A tyrosine set among lysines and arginines on a helix was the landmark of this site on the target, ribosome hibernation promotion factor. The binder was an antibody Fv. All structures here were modelled, so every effect on binding is a prediction, not a measurement.

Target: MQIEISTRHGELSAAQQKYLSDKAEKLTKFGRLMAIEIAVAHEKNAWDVEILVSAEHKHDFVAREVGPTPEAATDQCLHKIENQLRRYKEKSQNHKGDVPQGGYPSRSGDQAQPGEPS

Starting Fv: VH: QVQLQESGAGLVKPSETLSLTCGVAGGSISDYQYSWIRQPPGKGLEWIGEIYPRGSTDYNPSLKSRVTISVDTSKSQFSLKLSSVTAADTAVYYCARWDYGDILGDASVYWGQGTLVTVSS VL: DIQMTQSPSILSASVGDRVTITCRASQSIDNWLAWYQQKPGKAPTLVIYDASNLYSGVPSRFSGTESGTEFTLTISSLQPDDFATYYCQQFFDDTLTFGQGTKLEIK

Predicted complex (target, then binder):
């Protein structure tokens, strides 16, 4: 699994890069991920962060947030990604919600869409 | 087939550091999440902490000040150090590997057989 | 920190009985819960994952359900091999907490 951080404008310290990558790595608790791409920009008085998570079978999850620091914006992005991952897993399991035997698959073939979970 | 095996001293003196190693055979140690769990004799399971594929860790808040989990990929091993032990740290210690599969796949977990560590003067 | 409260602590039952073990989470954990079986002197083994999914090779008499923050493991017709201690574990946050366990004993 690859984690890549890119900056369009501004710079991240080594400590900030470590913070972002360490926090993003914890998404692996939801399953095997192929790549996590974190794009960071410092524009005006705010940090714009976009995170793209690529899972197997071309399932992609994306969030974009603006915050006063790259850490704060990243934390907000990861919260949105976690919600998308949880909703996607629940959707796969809860199509009928009442069929636990015979492997009610948490991983059935619905493709997650990038977007806000509701 | 992946096999996990705990090793280390079975007897540790109070105030010293408990040190255990989990050897991983039958697969790559990289790209997996690994945990330490303990069970005092006759009592329940307690999660100690885990290490992620790139080396970040999460620890049980009640143990966090005393615990370190690390990985040595060249030896196919990961380790536990628990400092300042007391009799309350006497337990069977298990290592475990979480196979997180793909995001839609089945979860599974592989356990070592466990090793008793006694804290005694 | 998410607390998992398991009940009962001890359950006495006979072969053929239907038994039910409960875990309650201190907050919503969605379906991020596993059930384990542990026999004396052995490591735990997975029974149920994601609250309701039967692990491969586990007999179909085992089932898991959830309602809000309450999770239930059911054995529909108890067999001699089922006498063991059962634990739940949550995987929702970074602290992966276990319930305190339920010892299922022969009556």
């Amino acid at each position: 699994m690859q984690i890549e951080i890119s900056t369009r404008h501004g710079e991240l310290s080594a400590a900030q890069q470590k913070y972002l990558s360490d926090k993003a790595e914890k998404l692996t608790k939801f399953g095997r991920l192929m790549a996590i791409e974190i794009a960071v920009a410092h524009e005006k008085n705010a940090w714009d962060v976009e995170i793209l998570v690529s899972a197997e079978h071309k399932h992609d999850f994306v969030a974009r947030e603006v915050g006063p620091t790259p850490e704060a914006a990243t934390d907000q992005c990861l919260h949105k990604i976690e919600n998308q991952l949880r909703r996607y897993k629940e959707k796969s399991q809860n199509h009928k919600g009442d069929v636990p035997q015979g492997g009610y698959p948490s991983r059935s073939g619905d493709q997650a869409q990038p977007g806000e979970p509701s | 087939q992946v096999q996990l095996q705990e090793s280390g001293a079975g007897l540790v003196k109070p105030s010293e550091t408990l040190s255990l190693t989990c050897g991983v055979a039958g697969g790559s140690i990289s790209d997996y999440q690994y945990s330490w769990i303990r069970q005092p004799p006759g009592k329940g399971l307690e999660w100690i902490g885990e290490i992620y594929p790139r080396g970040s860790t999460d620890y049980n808040p009640s143990l966090k000040s005393r615990v370190t989990i690390s990985v040595d990929t060249s030896k196919s091993q990961f380790s536990l150090k628990l400092s300042s032990v007391t009799a309350a740290d006497t337990a069977v210690y298990y290592c475990a590997r979480w196979d997180y599969g793909d995001i839609l796949g089945d979860a599974s977990v592989y356990w070592g057989q466990g090793t008793l560590v006694t804290v005694s003067s | 920190d998410i607390q998992m409260t398991q009940s009962p602590s001890i359950l006495s039952a006979s072969v053929g009985d239907r038994v039910t073990i409960t875990c309650r989470a201190s907050q919503s954990i969605d379906n991020w819960l596993a059930w384990y079986q542990q026999k004396p002197g052995k490591a735990p083994t997975l029974v149920i994952y994601d609250a309701s999914n039967l692990y491969s090779g586990v007999p179909s008499r085992f089932s898991g359900t959830e309602s809000g923050t309450e999770f239930t493991l059911t054995i529909s017709s108890l067999q001699p091999d089922d006498f063991a201690t059962y634990y739940c574990q949550q995987f929702f946050d970074d602290t992966l907490t276990f319930g305190q366990g339920t010892k299922l004993e022969i009556k």

H: and L: mark the heavy and light chains, each numbered sequentially, and target residues have no prefix. At the start, CDR-H3 lay against that tyrosine, Y88, and CDR-H2 against E25 and K26 on another helix. The light chain faced K29, R86, K89 and Q93. Each variant was made from the best design so far, the reference, and compared with it.

## Variant 1: H:54 and H:103

In this model, H:R54Q+H:I103L appeared to leave the Fv worse at binding. H:R54 in CDR-H2 had rested against I3 and E25, and H:I103 in CDR-H3 against F61, L85 and Y88. The variant could not be placed reliably, so its contacts offered no explanation. The start remained the reference.

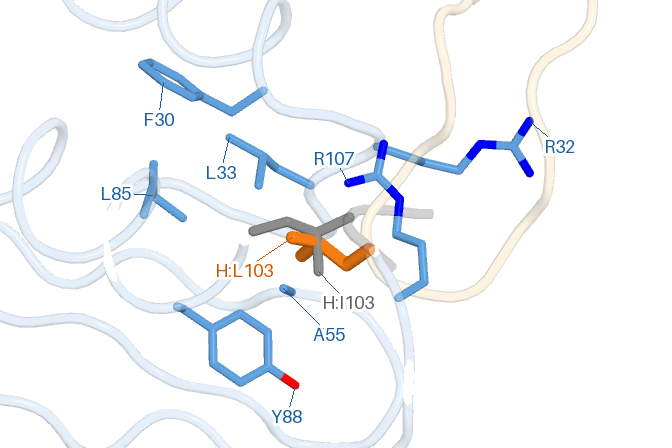
H:I103L, overlaid on the reference pose near F30, L85 and Y88, with the old side chain gray, the new one orange and target residues blue. Here and below, any dashes link polar atoms that lie close in one sampled model; the text follows the consensus of the predictions, so the two can differ.

## Variant 2: H:100

Where H:Y100L was made, predicted affinity climbed sharply. The CDR-H3 tyrosine had only grazed T28 and G31, whereas the leucine's backbone hydrogen-bonded to K89. The Fv shifted: H:G101 traded its backbone bond with R32 for one with K29, H:Q33 also bonded to K29, and H:P53 met T28. Removing the ring probably let the loops settle more favorably. This became the reference.

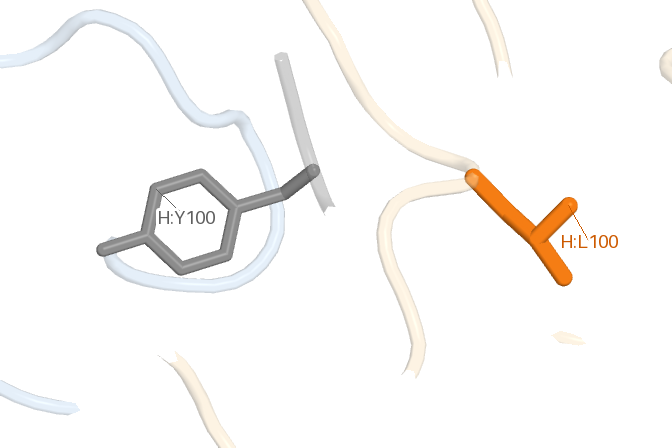
H:Y100L, with the earlier binder overlaid on the new pose and no target residue close enough to draw.

## Variant 3: H:32, H:56, H:104 and L:30

Modelled binding with H:Y32R+H:S56P+H:L104N+L:D30N worsened greatly. H:S56 had hydrogen-bonded to E25 through both side chain and backbone, and H:L104 had leaned on R32. The Fv now sat differently, with the proline against H79 and R86 and the other new residues making little or no contact. Proline has neither a hydroxyl nor an amide hydrogen, which may have released E25, but any of the changes could have contributed. None was kept.

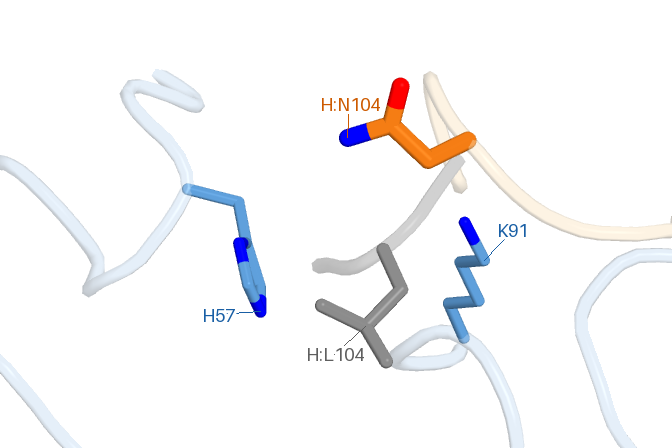
H:L104N near H57 and K91, with the earlier binder overlaid on the new pose.

## Variant 4: H:54, H:102, H:103 and L:50

For the H:R54K+H:D102W+H:I103Y+L:D50F variant, computed affinity declined. The lysine reached M1, and the new CDR-H3 rings found partners including G31 and Y88. However, the salt bridges from H:D102 to R32 and L:D50 to K89 disappeared, along with hydrogen bonds gained in variant 2. The added packing apparently did not repay the polar losses, and the reference stood.

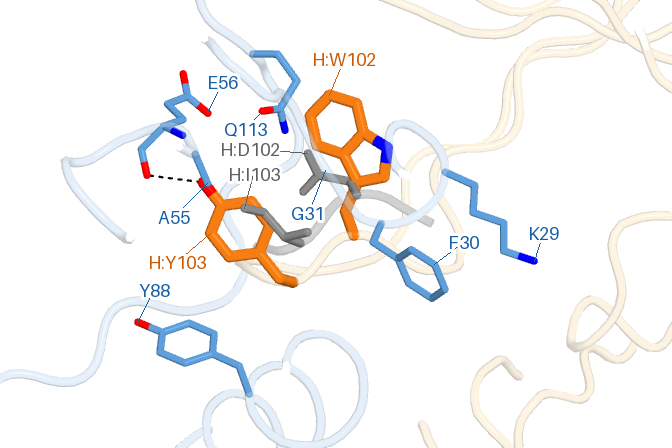
H:D102W+H:I103Y among F30, G31, E56 and Y88.

## Variant 5: H:33, H:54, H:104 and L:32

H:Q33H+H:R54L+H:L104F+L:W32D left the Fv a better binder in the model. H:33, in CDR-H1, moved its hydrogen bond from the K29 backbone to T28. H:L54 kept the arginine's contacts and added M1, while H:104 left R32 for E56 and Y88. In CDR-L1, a tryptophan lying against F30, R86 and K89 gave way to an aspartate that formed salt bridges with both basic residues. Each change made chemical sense, though none was tested alone, and all were carried forward.

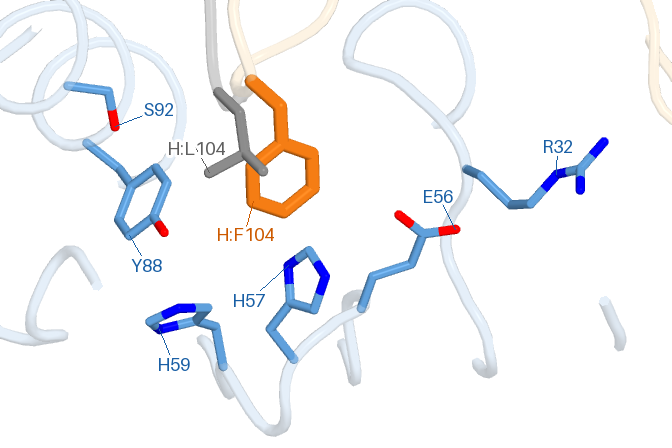
H:L104F beside R32, E56, H59 and Y88.

## Variant 6: H:101

With H:G101R, expected affinity slipped. The glycine had brushed K29, F30 and K89. The arginine pressed against K29, and the light chain lost both the L:F92 backbone bond to K29 and the L:D30 salt bridge to R86. A long cationic side chain was probably unwelcome among these lysines, and glycine stayed.

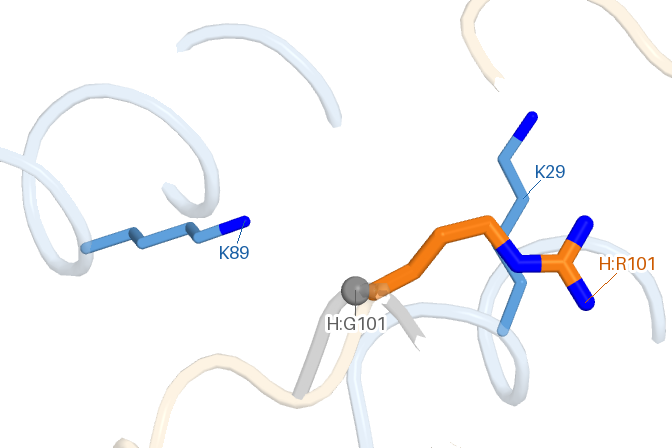
H:G101R with K29 and K89.

## Variant 7: H:55, H:58, H:104 and L:32

Predicted binding with H:G55H+H:D58Q+H:F104K+L:D32E worsened severely. In the reference, the H:G55 backbone bonded to E25, H:D58 paired with K26, H:F104 lay against E56 and Y88, and L:D32 bridged R86 and K89. No dependable placement emerged for the variant. Losing an acid and adding a lysine near so many basic residues may have hurt, but the cause remained uncertain. The changes were dropped.

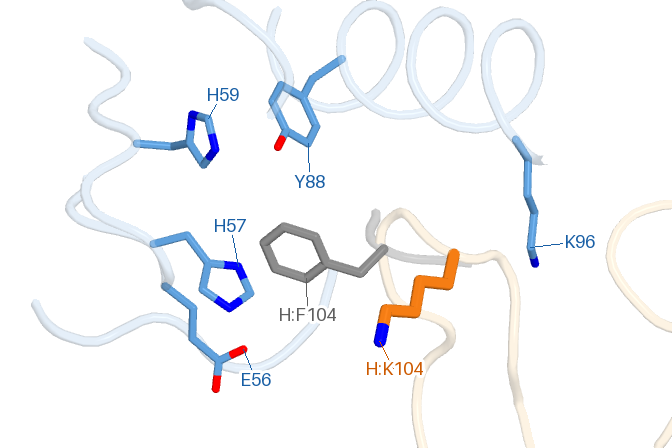
H:F104K, overlaid on the reference pose near E56, H57, H59 and Y88.

## Variant 8: H:54 and H:103

For H:L54R+H:I103G, modelled affinity declined steeply. H:I103 had nestled among F30, L85, Y88 and K89, its backbone bonded to that of F30, while glycine made no lasting contact. Arginine at H:54 kept I3 and E25 but lost M1. The Fv shifted, and H:F104 moved from E56 toward F30 and G31. Both loops had given up hydrophobic contact, a likely reason for the fall, and the reference was unchanged.

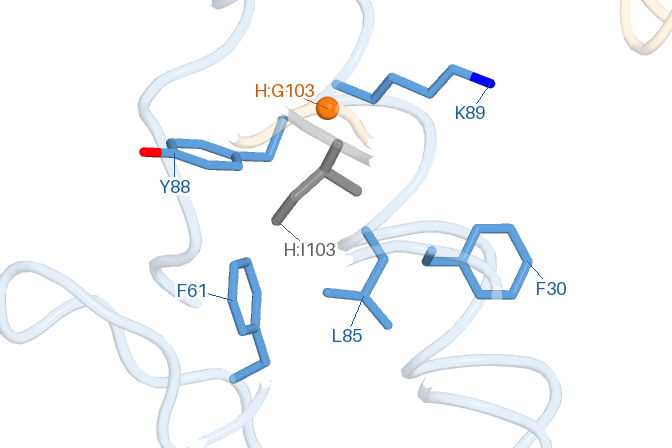
H:I103G amid F30, F61, L85, Y88 and K89.

## Variant 9: H:32, H:52, H:53 and H:102

In the model, H:Y32L+H:Y52R+H:P53V+H:D102S appeared to weaken binding. Leucine at H:32 lost the tyrosine's hydrogen bond to R32. Arginine at H:52 still lay along E25 and K26, though it brought positive charge beside a lysine. Valine gave up the proline's contact with T28, and serine only skimmed G31, where the aspartate had rested. Several small losses may have added up, and nothing was retained.

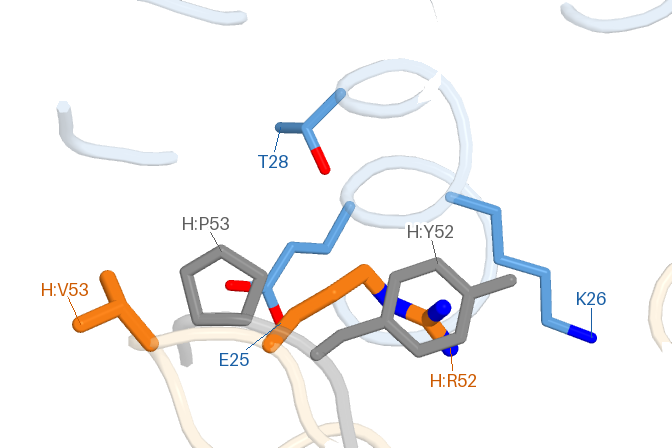
H:Y52R+H:P53V beside E25, K26 and T28.

## Variant 10: H:54, H:103, H:106 and L:32

Where H:L54S+H:I103G+H:D106G+L:D32W was introduced, predicted affinity fell a long way. H:D106 had had no stable partner, but the other changes removed the leucine against M1 and I3, the isoleucine against F30 and Y88, and the acid paired with R86 and K89. Those losses were plausible causes, although the modelled complex was too uncertain to interpret. The reference stood.

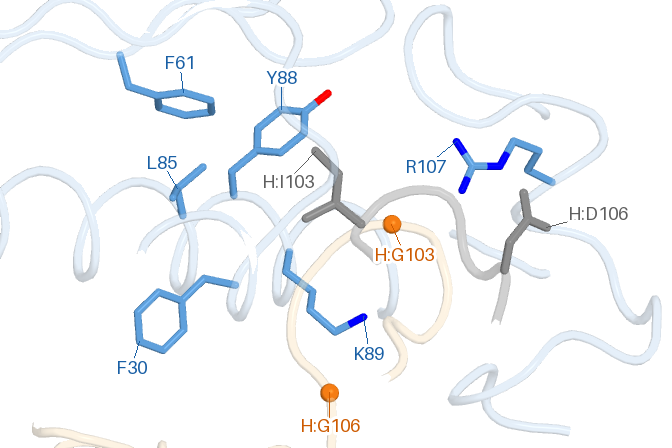
H:I103G+H:D106G, overlaid on the reference pose near F30, L85, Y88 and K89.

## Variant 11: H:103

Computed binding with H:I103G alone worsened. The hydrophobic contacts and the backbone bond to F30 vanished again, and the shifted Fv brought H:D102 near the like charge of E56. This isolated the value of the isoleucine, which stayed. The decline was smaller than in variant 8, suggesting that leucine at H:54 also helped, at least when H:103 was glycine.

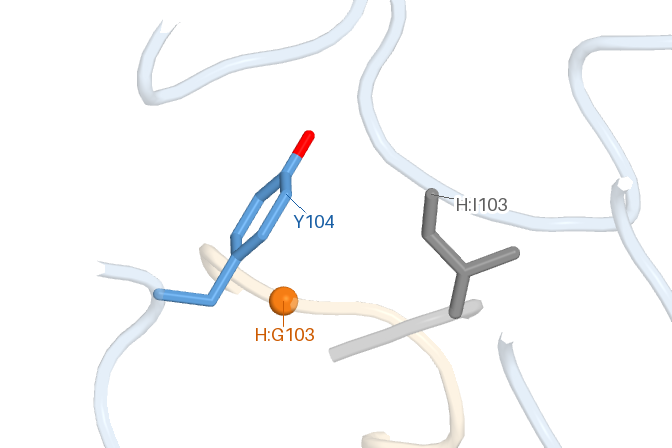
H:I103G near the target's Y104, with the earlier binder overlaid on the new pose.

## Variant 12: L:92

For the L:F92Y variant, expected affinity held steady. Although the Fv shifted, either ring in CDR-L3 lay against R86, with backbone bonds to K29 and R86. The added hydroxyl found no partner on the target, and phenylalanine remained.

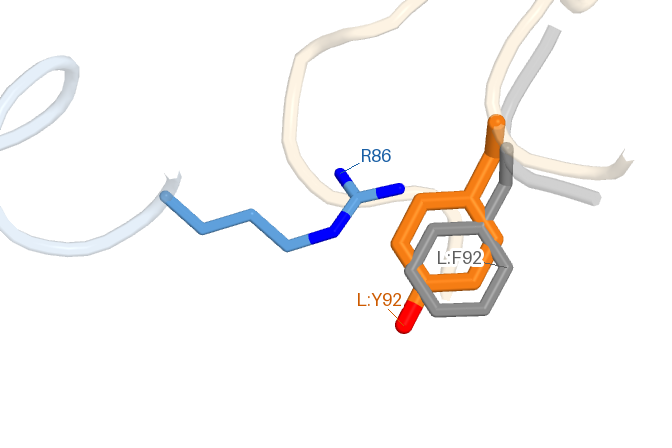
L:F92Y beside R86.

## Variant 13: H:99 and H:107

H:D99E+H:A107I appeared, in the model, to make the Fv a better binder. Neither CDR-H3 position touched the target consistently before or after, and the only new feature was a seemingly unfavorable approach of H:D106 to E56. The contacts did not explain the gain, though an effect on loop shape was conceivable. Both changes entered the reference.

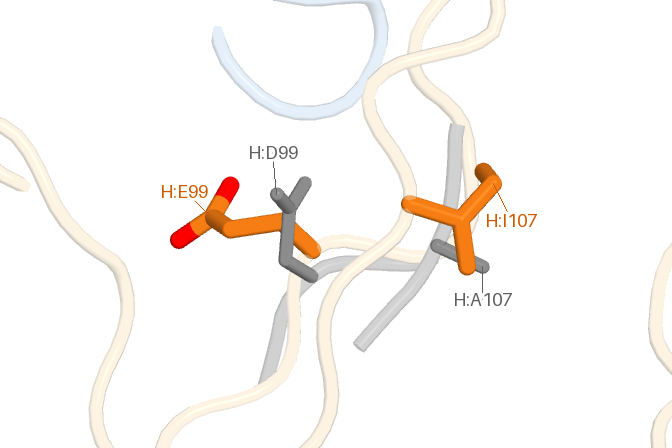
H:D99E+H:A107I, with no target residue near enough to draw.

## Variant 14: L:92

When L:F92Y was made in this new reference, predicted affinity was preserved. The tyrosine kept the contact with R86 and the backbone bond to K29, while losing the backbone bond to R86 at no evident cost. The change was not adopted.

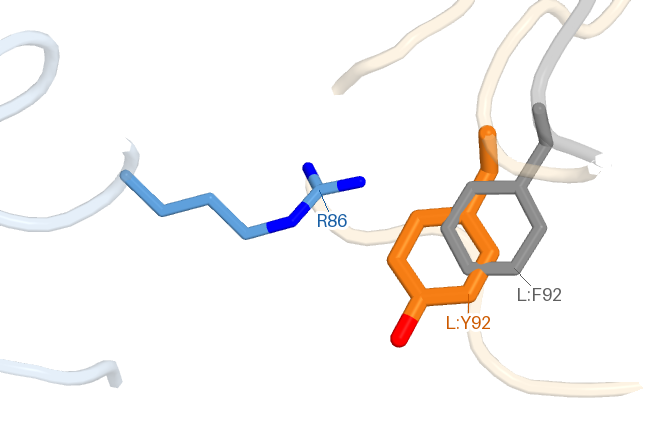
L:F92Y with R86.

## What the predictions favored

Variant 13 was the best overall, with far stronger predicted binding than the start. It carried H:Q33H+H:R54L+H:D99E+H:Y100L+H:L104F+H:A107I+L:W32D.

Final Fv: VH: QVQLQESGAGLVKPSETLSLTCGVAGGSISDYHYSWIRQPPGKGLEWIGEIYPLGSTDYNPSLKSRVTISVDTSKSQFSLKLSSVTAADTAVYYCARWELGDIFGDISVYWGQGTLVTVSS VL: DIQMTQSPSILSASVGDRVTITCRASQSIDNDLAWYQQKPGKAPTLVIYDASNLYSGVPSRFSGTESGTEFTLTISSLQPDDFATYYCQQFFDDTLTFGQGTKLEIK

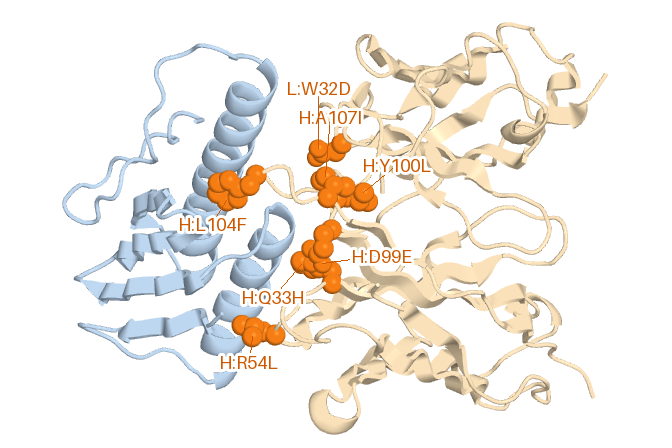
The final complex, with the target pale blue, the binder pale orange and side chains that differ from the start as orange spheres.

The predictions favored a hydrophobic CDR-H3 tip around Y88, with isoleucine at H:103 against F30, F61 and L85, and phenylalanine at H:104 reaching A55, E56, H57 and H59. Single changes supported isoleucine over glycine at H:103, leucine over tyrosine at H:100, and glycine over arginine at H:101. L:92 accepted either phenylalanine or tyrosine.

The other preferences, like that at H:104, rested on contacts and grouped changes. They included leucine at H:54 for M1 and I3, hydrogen-bonding side chains at H:33 and H:56 for T28 and E25, and aspartates at H:58, L:30, L:32 and L:50 for K26, R86 and K89. Designs tended to fare worse in the model when they stripped the hydrophobic tip, neutralized those acids, or placed positive charge beside the target's lysines.